Changing a nanobody against a LuxR family regulator

Target, a LuxR family transcriptional regulator from Bacillota, or possibly one domain of it: MNQERKKQLLEEYKTMPTYYGIIQIKNEKNGKIFIEAVPNIKNRWHFYKLNLDNNFYRNSLLQADWFTYKEESFSYEVLWKKKTDDVDNMKEELKKRKKEWLLKLEPYGEKGYNKPMRE

Starting nanobody: QVQLQESGGGLVQPGGSLRLSCAASGDTSNIYVVGWYRQAPGHQRELVAVKRSDGSTSYTESVKGRFTISRDNARKMVYLQMNSLKPEDTAVYYCNANVRVRRGGLLETDEYWGQGTQVTVSS

Computed backbone of the complex, before any changes:
């Protein structure tokens, strides 16, 4: 790759749109799902795999099953995404979208790894 | 790739009933969750009811026991039966579908909306 092409690729990377959204991690052996709202979906699966391998989510049901069932039992999906352009308060937007998707999927108990949001 | 069209809205007295319909067309084979949202004037759009591909359903608390979502796959229809209607149910109701797609080896979901149907419950 020549220097002009490297410069071109760097410029394309700097101008790429950013997406926020809802991700899903699924244990394909038991069907349980985990969902989370994230401010940037780029490389999110790699981020979760790295953290789960290092026990970063200690005391979570997902962390326990990650060690029990091993990485190859899990799959990753982007359930919803949107460009970040028009979001005034990303924290509140993520909270709103997570609440919506928790109702959609009810990933609790036998169905998943999420805990219900407090009232 | 998926088009949704609602019908069945209208004016109804408190305590009355309406049945909303949503006709789906296009490539509907990978729809994994369908639902109804509503938006009252001055409010954000809110999820009302969902039906998942495994047949299970969920409802927002304010409509539990009064609303029922159902689906007829042969006719490509989604329904919302609304009973015991209250003035606070007044809104534009939207049909929504989430469709799985595979892009570049990754699983993603596309979202489709209908244009909405007005429900007005007069006090």
């Amino acid at each position: 790759m020549n220097q002009e092409r490297k410069k071109q690729l760097l410029e394309e990377y700097k101008t790429m749109p950013t997406y926020y959204g809802i991700i899903q991690i699924k244990n394909e052996k038991n069907g349980k799902i985990f969902i989370e709202a994230v401010p940037n979906i780029k490389n999110r699966w790699h981020f979760y795999k790295l953290n789960l391998d290092n026990n970063f989510y200690r005391n979570s049901l997902l962390q326990a099953d990650w060690f029990t069932y091993k990485e190859e039992s899990f799959s990753y999906e982007v359930l919803w995404k949107k460009k970040t352009d028009d979001v005034d308060n990303m924290k509140e937007e993520l909270k709103k979208r997570k609440k919506e998707w928790l109702l959609k999927l009810e990933p609790y108990g036998e169905k998943g790894y999420n805990k219900p949001m407090r009232e | 790739q998926v088009q949704l069209q609602e019908s069945g809205g209208g004016l109804v007295q408190p305590g009355g009933s309406l049945r909303l319909s949503c006709a789906a067309s296009g490539d509907t084979s990978n729809i994994y969750v369908v639902g109804w949202y509503r938006q009252a004037p001055g409010h954000q759009r809110e999820l009302v009811a969902v039906k998942r591909s495994d047949g299970s359903t969920s409802y927002t608390e304010s409509v539990k026991g009064r609303f029922t979502i159902s689906r007829d796959n042969a006719r490509k229809m989604v329904y919302l039966q609304m009973n015991s209607l209250k003035p606070e149910d007044t809104a534009v109701y939207y049909c929504n579908a989430n469709v799985r797609v595979r892009r570049g080896g990754l699983l993603e979901t596309d979202e489709y909306w209908g244009q909405g149907t007005q429900v007005t419950v007069s006090s």

The site spans a helical stretch of the target (Lys96, Glu100, Trp101, Leu103, Lys104, Leu105), a strand (Glu77 to Trp80) and the loop residues Glu106 and Lys111. The nanobody's framework and CDR2 lie against the helical stretch, with CDR2 extending to the loop, while CDR3 reaches both helix and strand. Numbering is sequential along each chain and follows no antibody scheme.

None of these nanobodies has been made or assayed: all structures and outcomes are computed. Each trial changes the template, the best design so far, and is compared with it. Changes always belong to the binder and carry forward only where stated.

1. What does Ser56Lys do in CDR2, where the serine only grazes the target's Lys111? Result: Predicted binding is weaker. The new lysine brings a positive charge close to Lys111, and repulsion between them is the likely cost. Nearby, the binder's Arg52 shifts a hydrogen bond from the backbone of target Lys104 to that of Leu105.

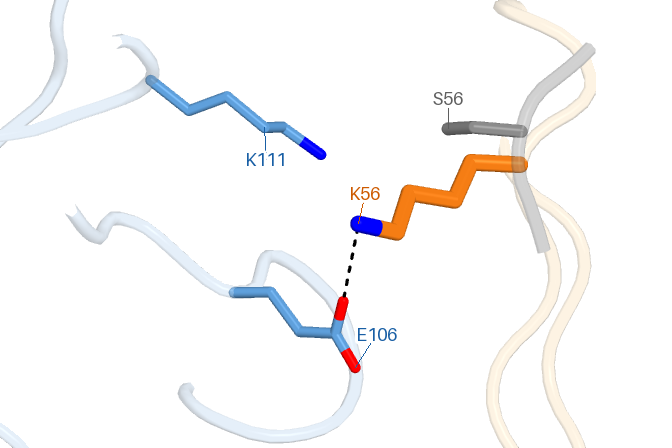
Ser56Lys with target Glu106 and Lys111; in close-ups the old side chain is gray, the new one orange and target residues blue. These views use one predicted model apiece and draw its polar contacts as dashes; the text goes by what most predictions agree on, which may be fewer bonds.

2. Thr57 has no lasting target contact, while Ser58 rests against and hydrogen-bonds to the target's Glu106. What follows from Thr57Ser and Ser58Ala together? Result: The modelled interface improves, and both changes enter the template. Ser57 stays out of contact, and Ala58 packs against target Leu103 instead of Glu106. The binder's Arg52 gains packing on Lys104, while its Tyr37 loses packing on Glu100. A methyl group plausibly suits the nonpolar leucine, but neither change is tested alone.

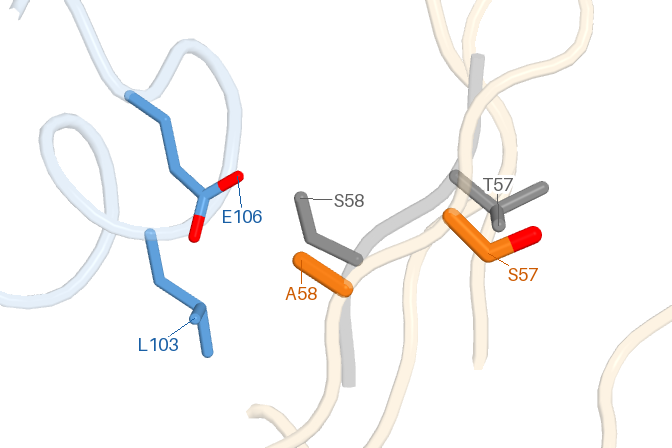
Thr57Ser and Ser58Ala with target Leu103 and Glu106.

3. Tyr59 of CDR2 just brushes the target's Leu103. How does Tyr59His fare? Result: It scores level with the template. Histidine makes the same marginal contact, so the smaller, more polar ring probably has little to gain or lose.

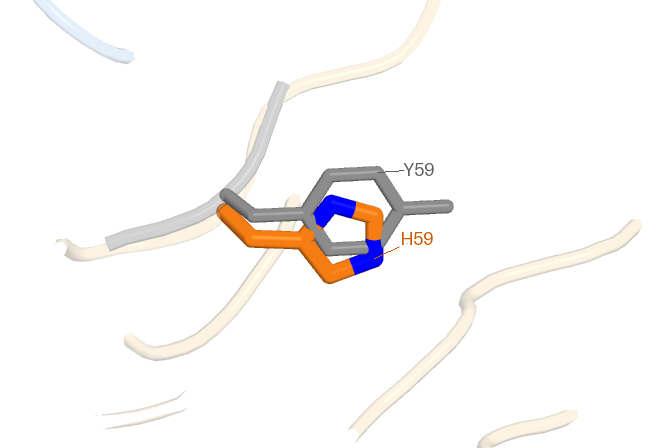
Tyr59His, with no target residue near enough to be drawn.

4. Arg52 hydrogen-bonds to the backbone of target Leu103 and Lys104, packs on Lys104 and Glu106, and forms a salt bridge with Glu106, near the like-charged Lys111. Asn96 of CDR3 hydrogen-bonds to Lys104. What happens with Arg52Ile plus Asn96Asp? Result: The design scores far below the template. The model cannot place it reliably, so no new contacts can be read. Isoleucine lacks arginine's charge and side-chain hydrogen-bond donors, a plausible cause, though the aspartate may contribute too.

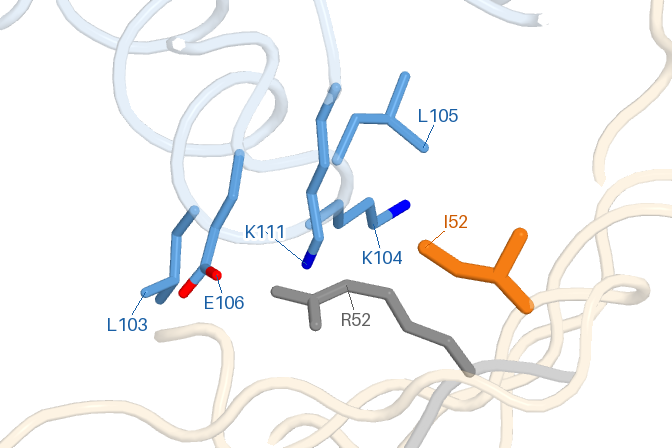
Arg52Ile with target Leu103, Lys104, Glu106 and Lys111.

5. Tyr32 of CDR1 lightly touches target Leu79, Trp101 and Leu105. Asn98 of CDR3 packs on Trp101 and hydrogen-bonds to Lys104. What is the effect of Tyr32His with Asn98Asp? Result: The modelled interface deteriorates sharply. His32 grazes only Leu105. Asp98 forms a salt bridge with Lys104 but leaves Trp101, and the binder's Asn96 loses its hydrogen bond to Lys104. A charge beside the tryptophan may cost more than the bridge returns, although this pair alone cannot show which change is responsible.

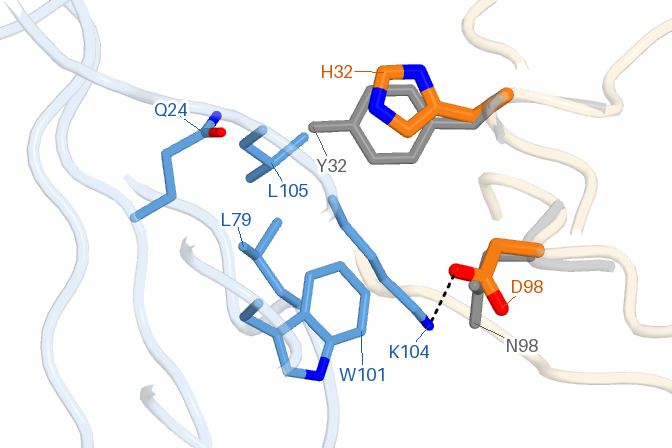
Tyr32His and Asn98Asp with target Leu79, Trp101, Lys104 and Leu105.

6. Leu107 of CDR3 lies against the target's Glu77. What does Leu107Lys bring? Result: Predicted binding is essentially unchanged. Lysine also packs on Glu77 and makes a backbone-to-backbone hydrogen bond with Val78, while the binder's Thr109 loses its bond to Glu77. No salt bridge appears, which suggests the lysine serves mainly as another hydrocarbon chain.

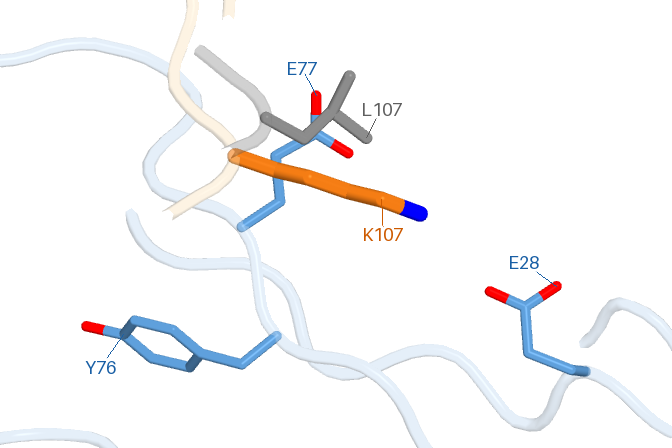
Leu107Lys with target Glu28, Tyr76 and Glu77.

7. What does Tyr32His do alone, replacing the ring that skims target Leu79, Trp101 and Leu105? Result: The design scores about the same as the template. Histidine again keeps only a faint contact with Leu105, so the tyrosine's light contacts seem to count for little. This points to Asn98Asp as the main source of the loss in trial 5.

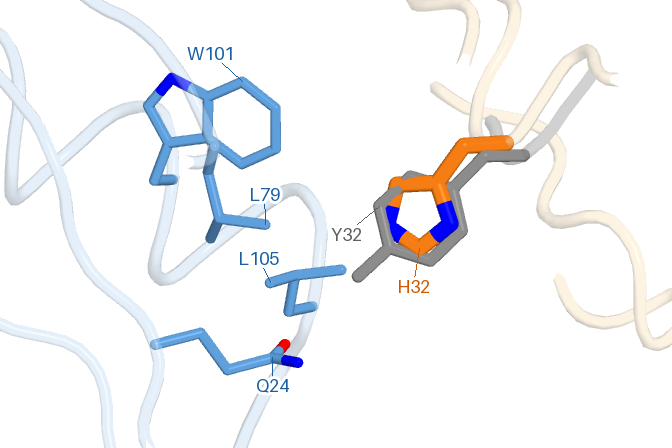
Tyr32His with target Leu79, Trp101 and Leu105.

8. Ala58 sits against the target's Leu103. How does the interface respond to Ala58Phe? Result: Predicted binding is much weaker. Phenylalanine still packs on Leu103, but the framework loses contacts: Gln44 leaves target Lys96, and Leu47 leaves Glu100. New packing elsewhere, including Arg52 on target Leu105, does not compensate. The ring is probably too bulky and shifts the nanobody along the helix.

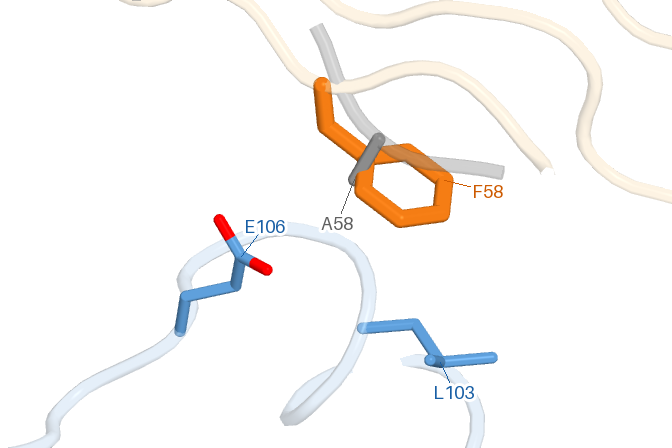
Ala58Phe with target Leu103 and Glu106.

9. Val33 of CDR1 makes slight contact with target Lys104, while Arg52 engages Leu103, Lys104 and Glu106. Where do Val33Pro and Arg52Gln lead? Result: The pair scores far below the template, and its placement is too uncertain to assign contacts. Glutamine can donate hydrogen bonds but is shorter than arginine and uncharged, while proline could distort CDR1. Either might explain the loss.

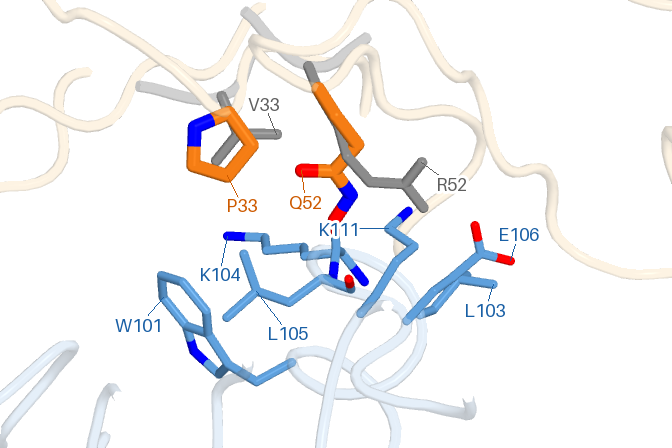
Val33Pro and Arg52Gln with target Trp101, Leu103, Lys104 and Glu106.

10. What comes of Arg52Thr alone, at the residue that links the target's Leu103 and Lys104 backbone with Glu106? Result: The modelled interface deteriorates greatly. Threonine scarcely reaches Lys104, and the salt bridge and backbone hydrogen bonds are gone. The binder's Tyr37 also loses its packing on Lys104, and Asn96 its hydrogen bond there. Arginine's reach and charge appear to steady this whole region, outweighing any repulsion from target Lys111.

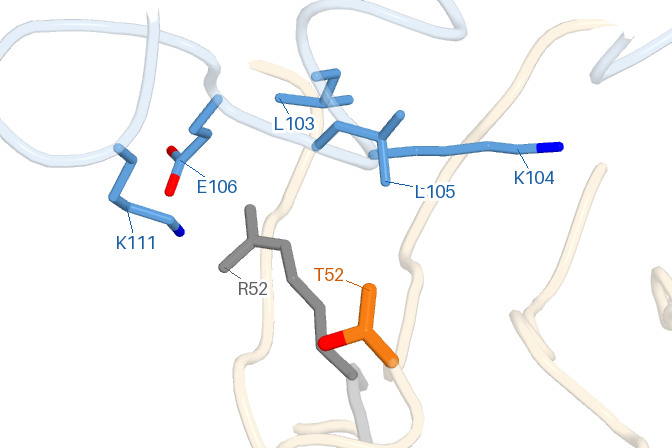
Arg52Thr with target Leu103, Lys104, Glu106 and Lys111.

11. How does Tyr59Arg compare with the tyrosine at the edge of target Leu103? Result: Predicted binding holds steady. Arginine barely meets Leu103 either. With tyrosine, histidine and arginine all faring alike, this position probably lies outside the working interface.

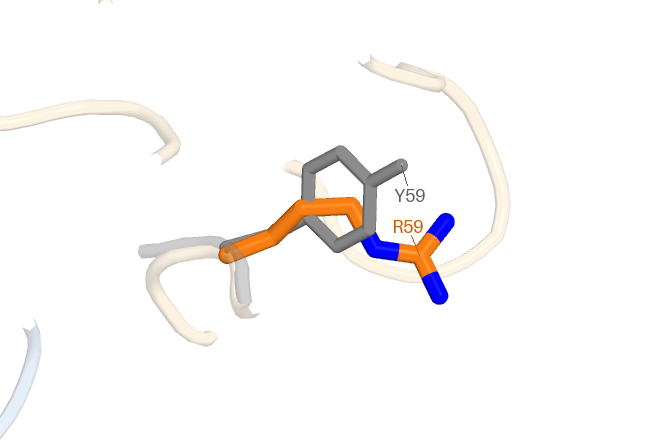
Tyr59Arg, with no target residue within drawing range.

12. What does Arg52Tyr do to the position that bonds with target Glu106 and the backbone of Leu103 and Lys104? Result: Predicted binding is far weaker, and the model finds no dependable arrangement for the complex. Tyrosine is long and can hydrogen-bond, but it is rigid and neutral. Taken with the other replacements, this suggests a need for arginine's flexible, positively charged side chain.

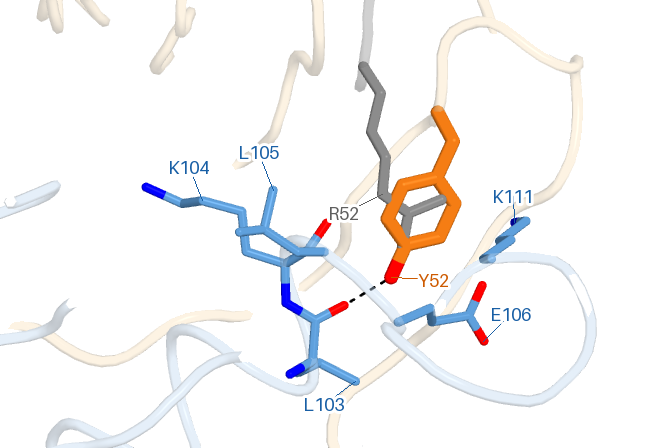
Arg52Tyr with target Leu103, Lys104, Glu106 and Lys111.

13. Arg100 of CDR3 forms a salt bridge with the target's Glu77. What is the effect of Arg100Leu? Result: The design falls far below the template. Leucine finds no stable contact. The binder's Thr109 loses its hydrogen bond to Glu77, gaining one to the Leu79 backbone, and Gln44 loses its bond to Lys96. Glu77 is left without these polar partners, a likely cost, though leucine may also unsettle the CDR3 loop.

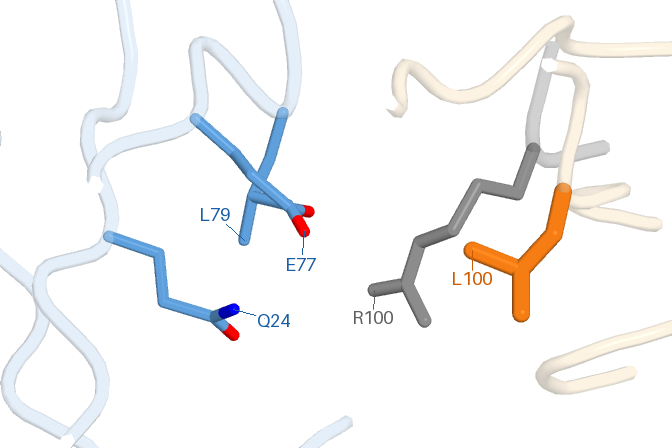
Arg100Leu with target Gln24, Glu77 and Leu79.

14. Val33 only brushes the target's Lys104. What happens with Val33Phe? Result: The modelled interface is no better and no worse. The ring packs on target Trp101, Lys104 and Leu105, but the binder's Tyr37 and Arg52 stop packing on Lys104, and Gln44 loses its hydrogen bond to Lys96. The new contacts seem to displace existing ones, leaving no net gain.

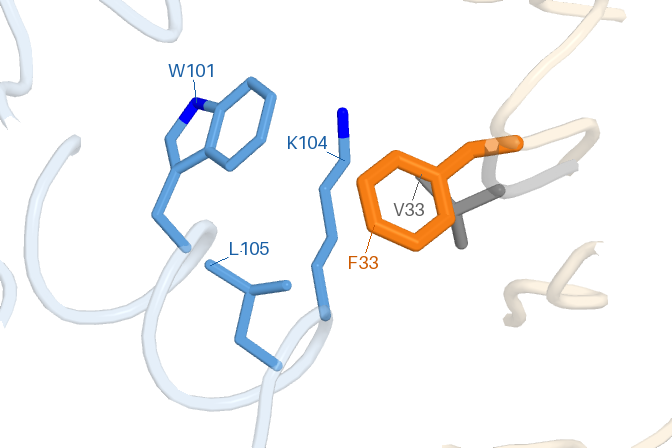
Val33Phe with target Trp101, Lys104 and Leu105.

15. Tyr32 has glancing contacts with target Leu79, Trp101 and Leu105. What does Tyr32Phe do? Result: Predicted binding is stronger, and the change joins the template. Phe32 packs properly on Trp101, with no contacts lost elsewhere in the binder. Without the hydroxyl, the ring probably settles more easily into this hydrophobic patch. That would also explain why the polar histidine brings no gain.

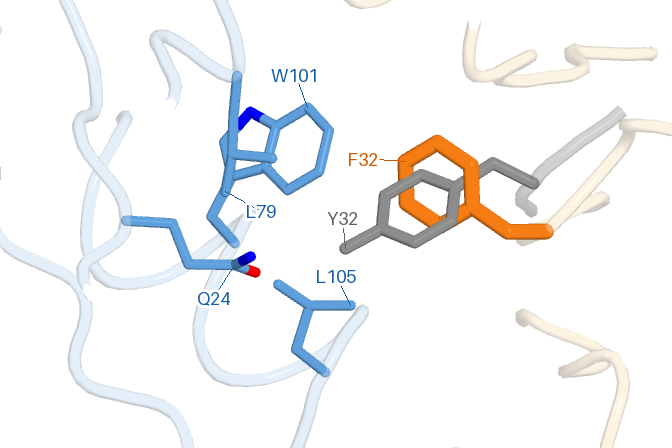
Tyr32Phe with target Leu79, Trp101 and Leu105.

16. Thr109 of CDR3 hydrogen-bonds to target Glu77 and packs on Leu79. How does Thr109Tyr fare? Result: It scores above the template and is carried forward. Tyrosine packs on both Glu77 and Leu79, and the binder's Glu111 gains a salt bridge with target Lys104. Broader cover of the strand and this new charge pair probably account for the gain. The Arg100 bridge to Glu77 is lost, so that bridge is dispensable here and may not be the whole explanation for trial 13.

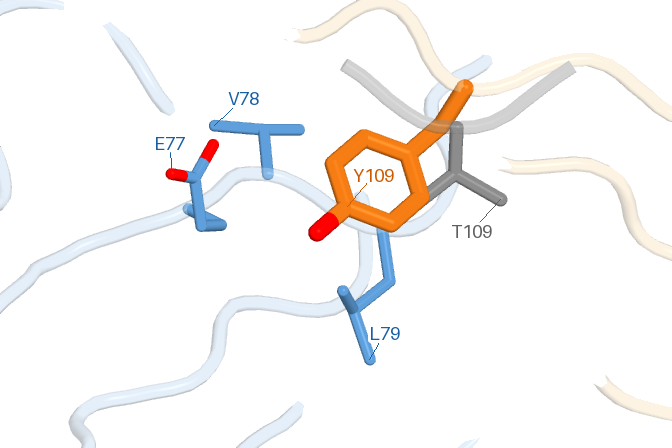
Thr109Tyr with target Glu77, Val78 and Leu79.

17. Leu107 still rests on the target's Glu77. What follows from Leu107Tyr? Result: Predicted binding stays about the same. Tyr107 hardly touches Glu77, but the binder's Arg100 regains its salt bridge to that residue and Tyr109 hydrogen-bonds to it. These shifts may cancel out; as with lysine, position 107 seems tolerant.

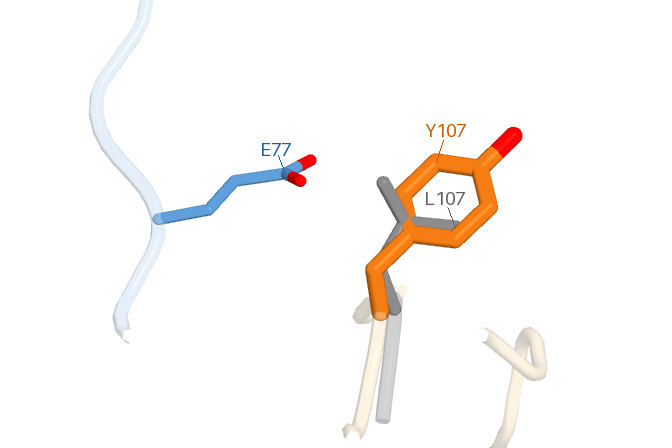
Leu107Tyr with target Glu77.

The best design comes from trial 16 and carries Tyr32Phe, Thr57Ser, Ser58Ala and Thr109Tyr. It scores far above the starting nanobody, and its interface is predicted with confidence.

Final nanobody: QVQLQESGGGLVQPGGSLRLSCAASGDTSNIFVVGWYRQAPGHQRELVAVKRSDGSSAYTESVKGRFTISRDNARKMVYLQMNSLKPEDTAVYYCNANVRVRRGGLLEYDEYWGQGTQVTVSS

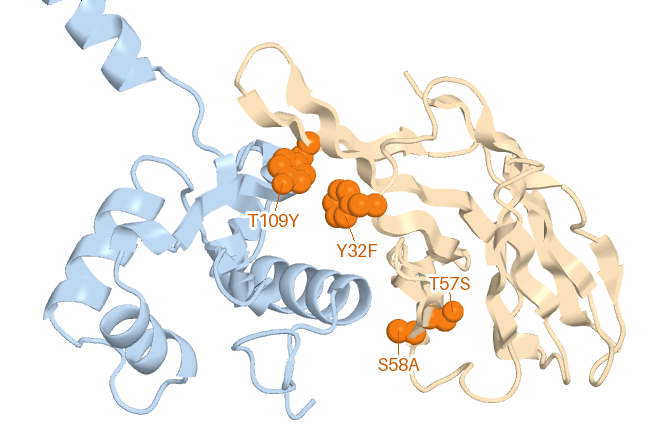
The final complex, with the target pale blue, the binder pale orange and side chains that differ from the start as orange spheres.

What does this target want from a binder? The predictions favor an interface centred on its Lys104, which hydrogen-bonds to the binder's Tyr37, Asn96 and Asn98, pairs with Glu111, and is flanked by Val33, Leu47 and Val50. They most clearly favor arginine at binder position 52, reaching the target's Leu103 and Lys104 backbone and Glu106. Every design lacking it scores far lower.

Around this core, the predictions favor phenylalanine at 32 and neutral asparagine at 98 against target Trp101, a small residue such as alanine at 58 against Leu103, and tyrosine at 109 across Glu77 and Leu79. Arg100 is worth keeping, although its salt bridge is absent from the final model. Positions 59 and 107 accept the alternatives tried, as does 33 with phenylalanine, all without gain.

The predictions argue against lysine at 56 beside target Lys111, a bulky ring at 58, leucine at 100 and, probably, aspartate at 98. A new salt bridge or extra packing appears to help only when it outweighs the contacts it disturbs.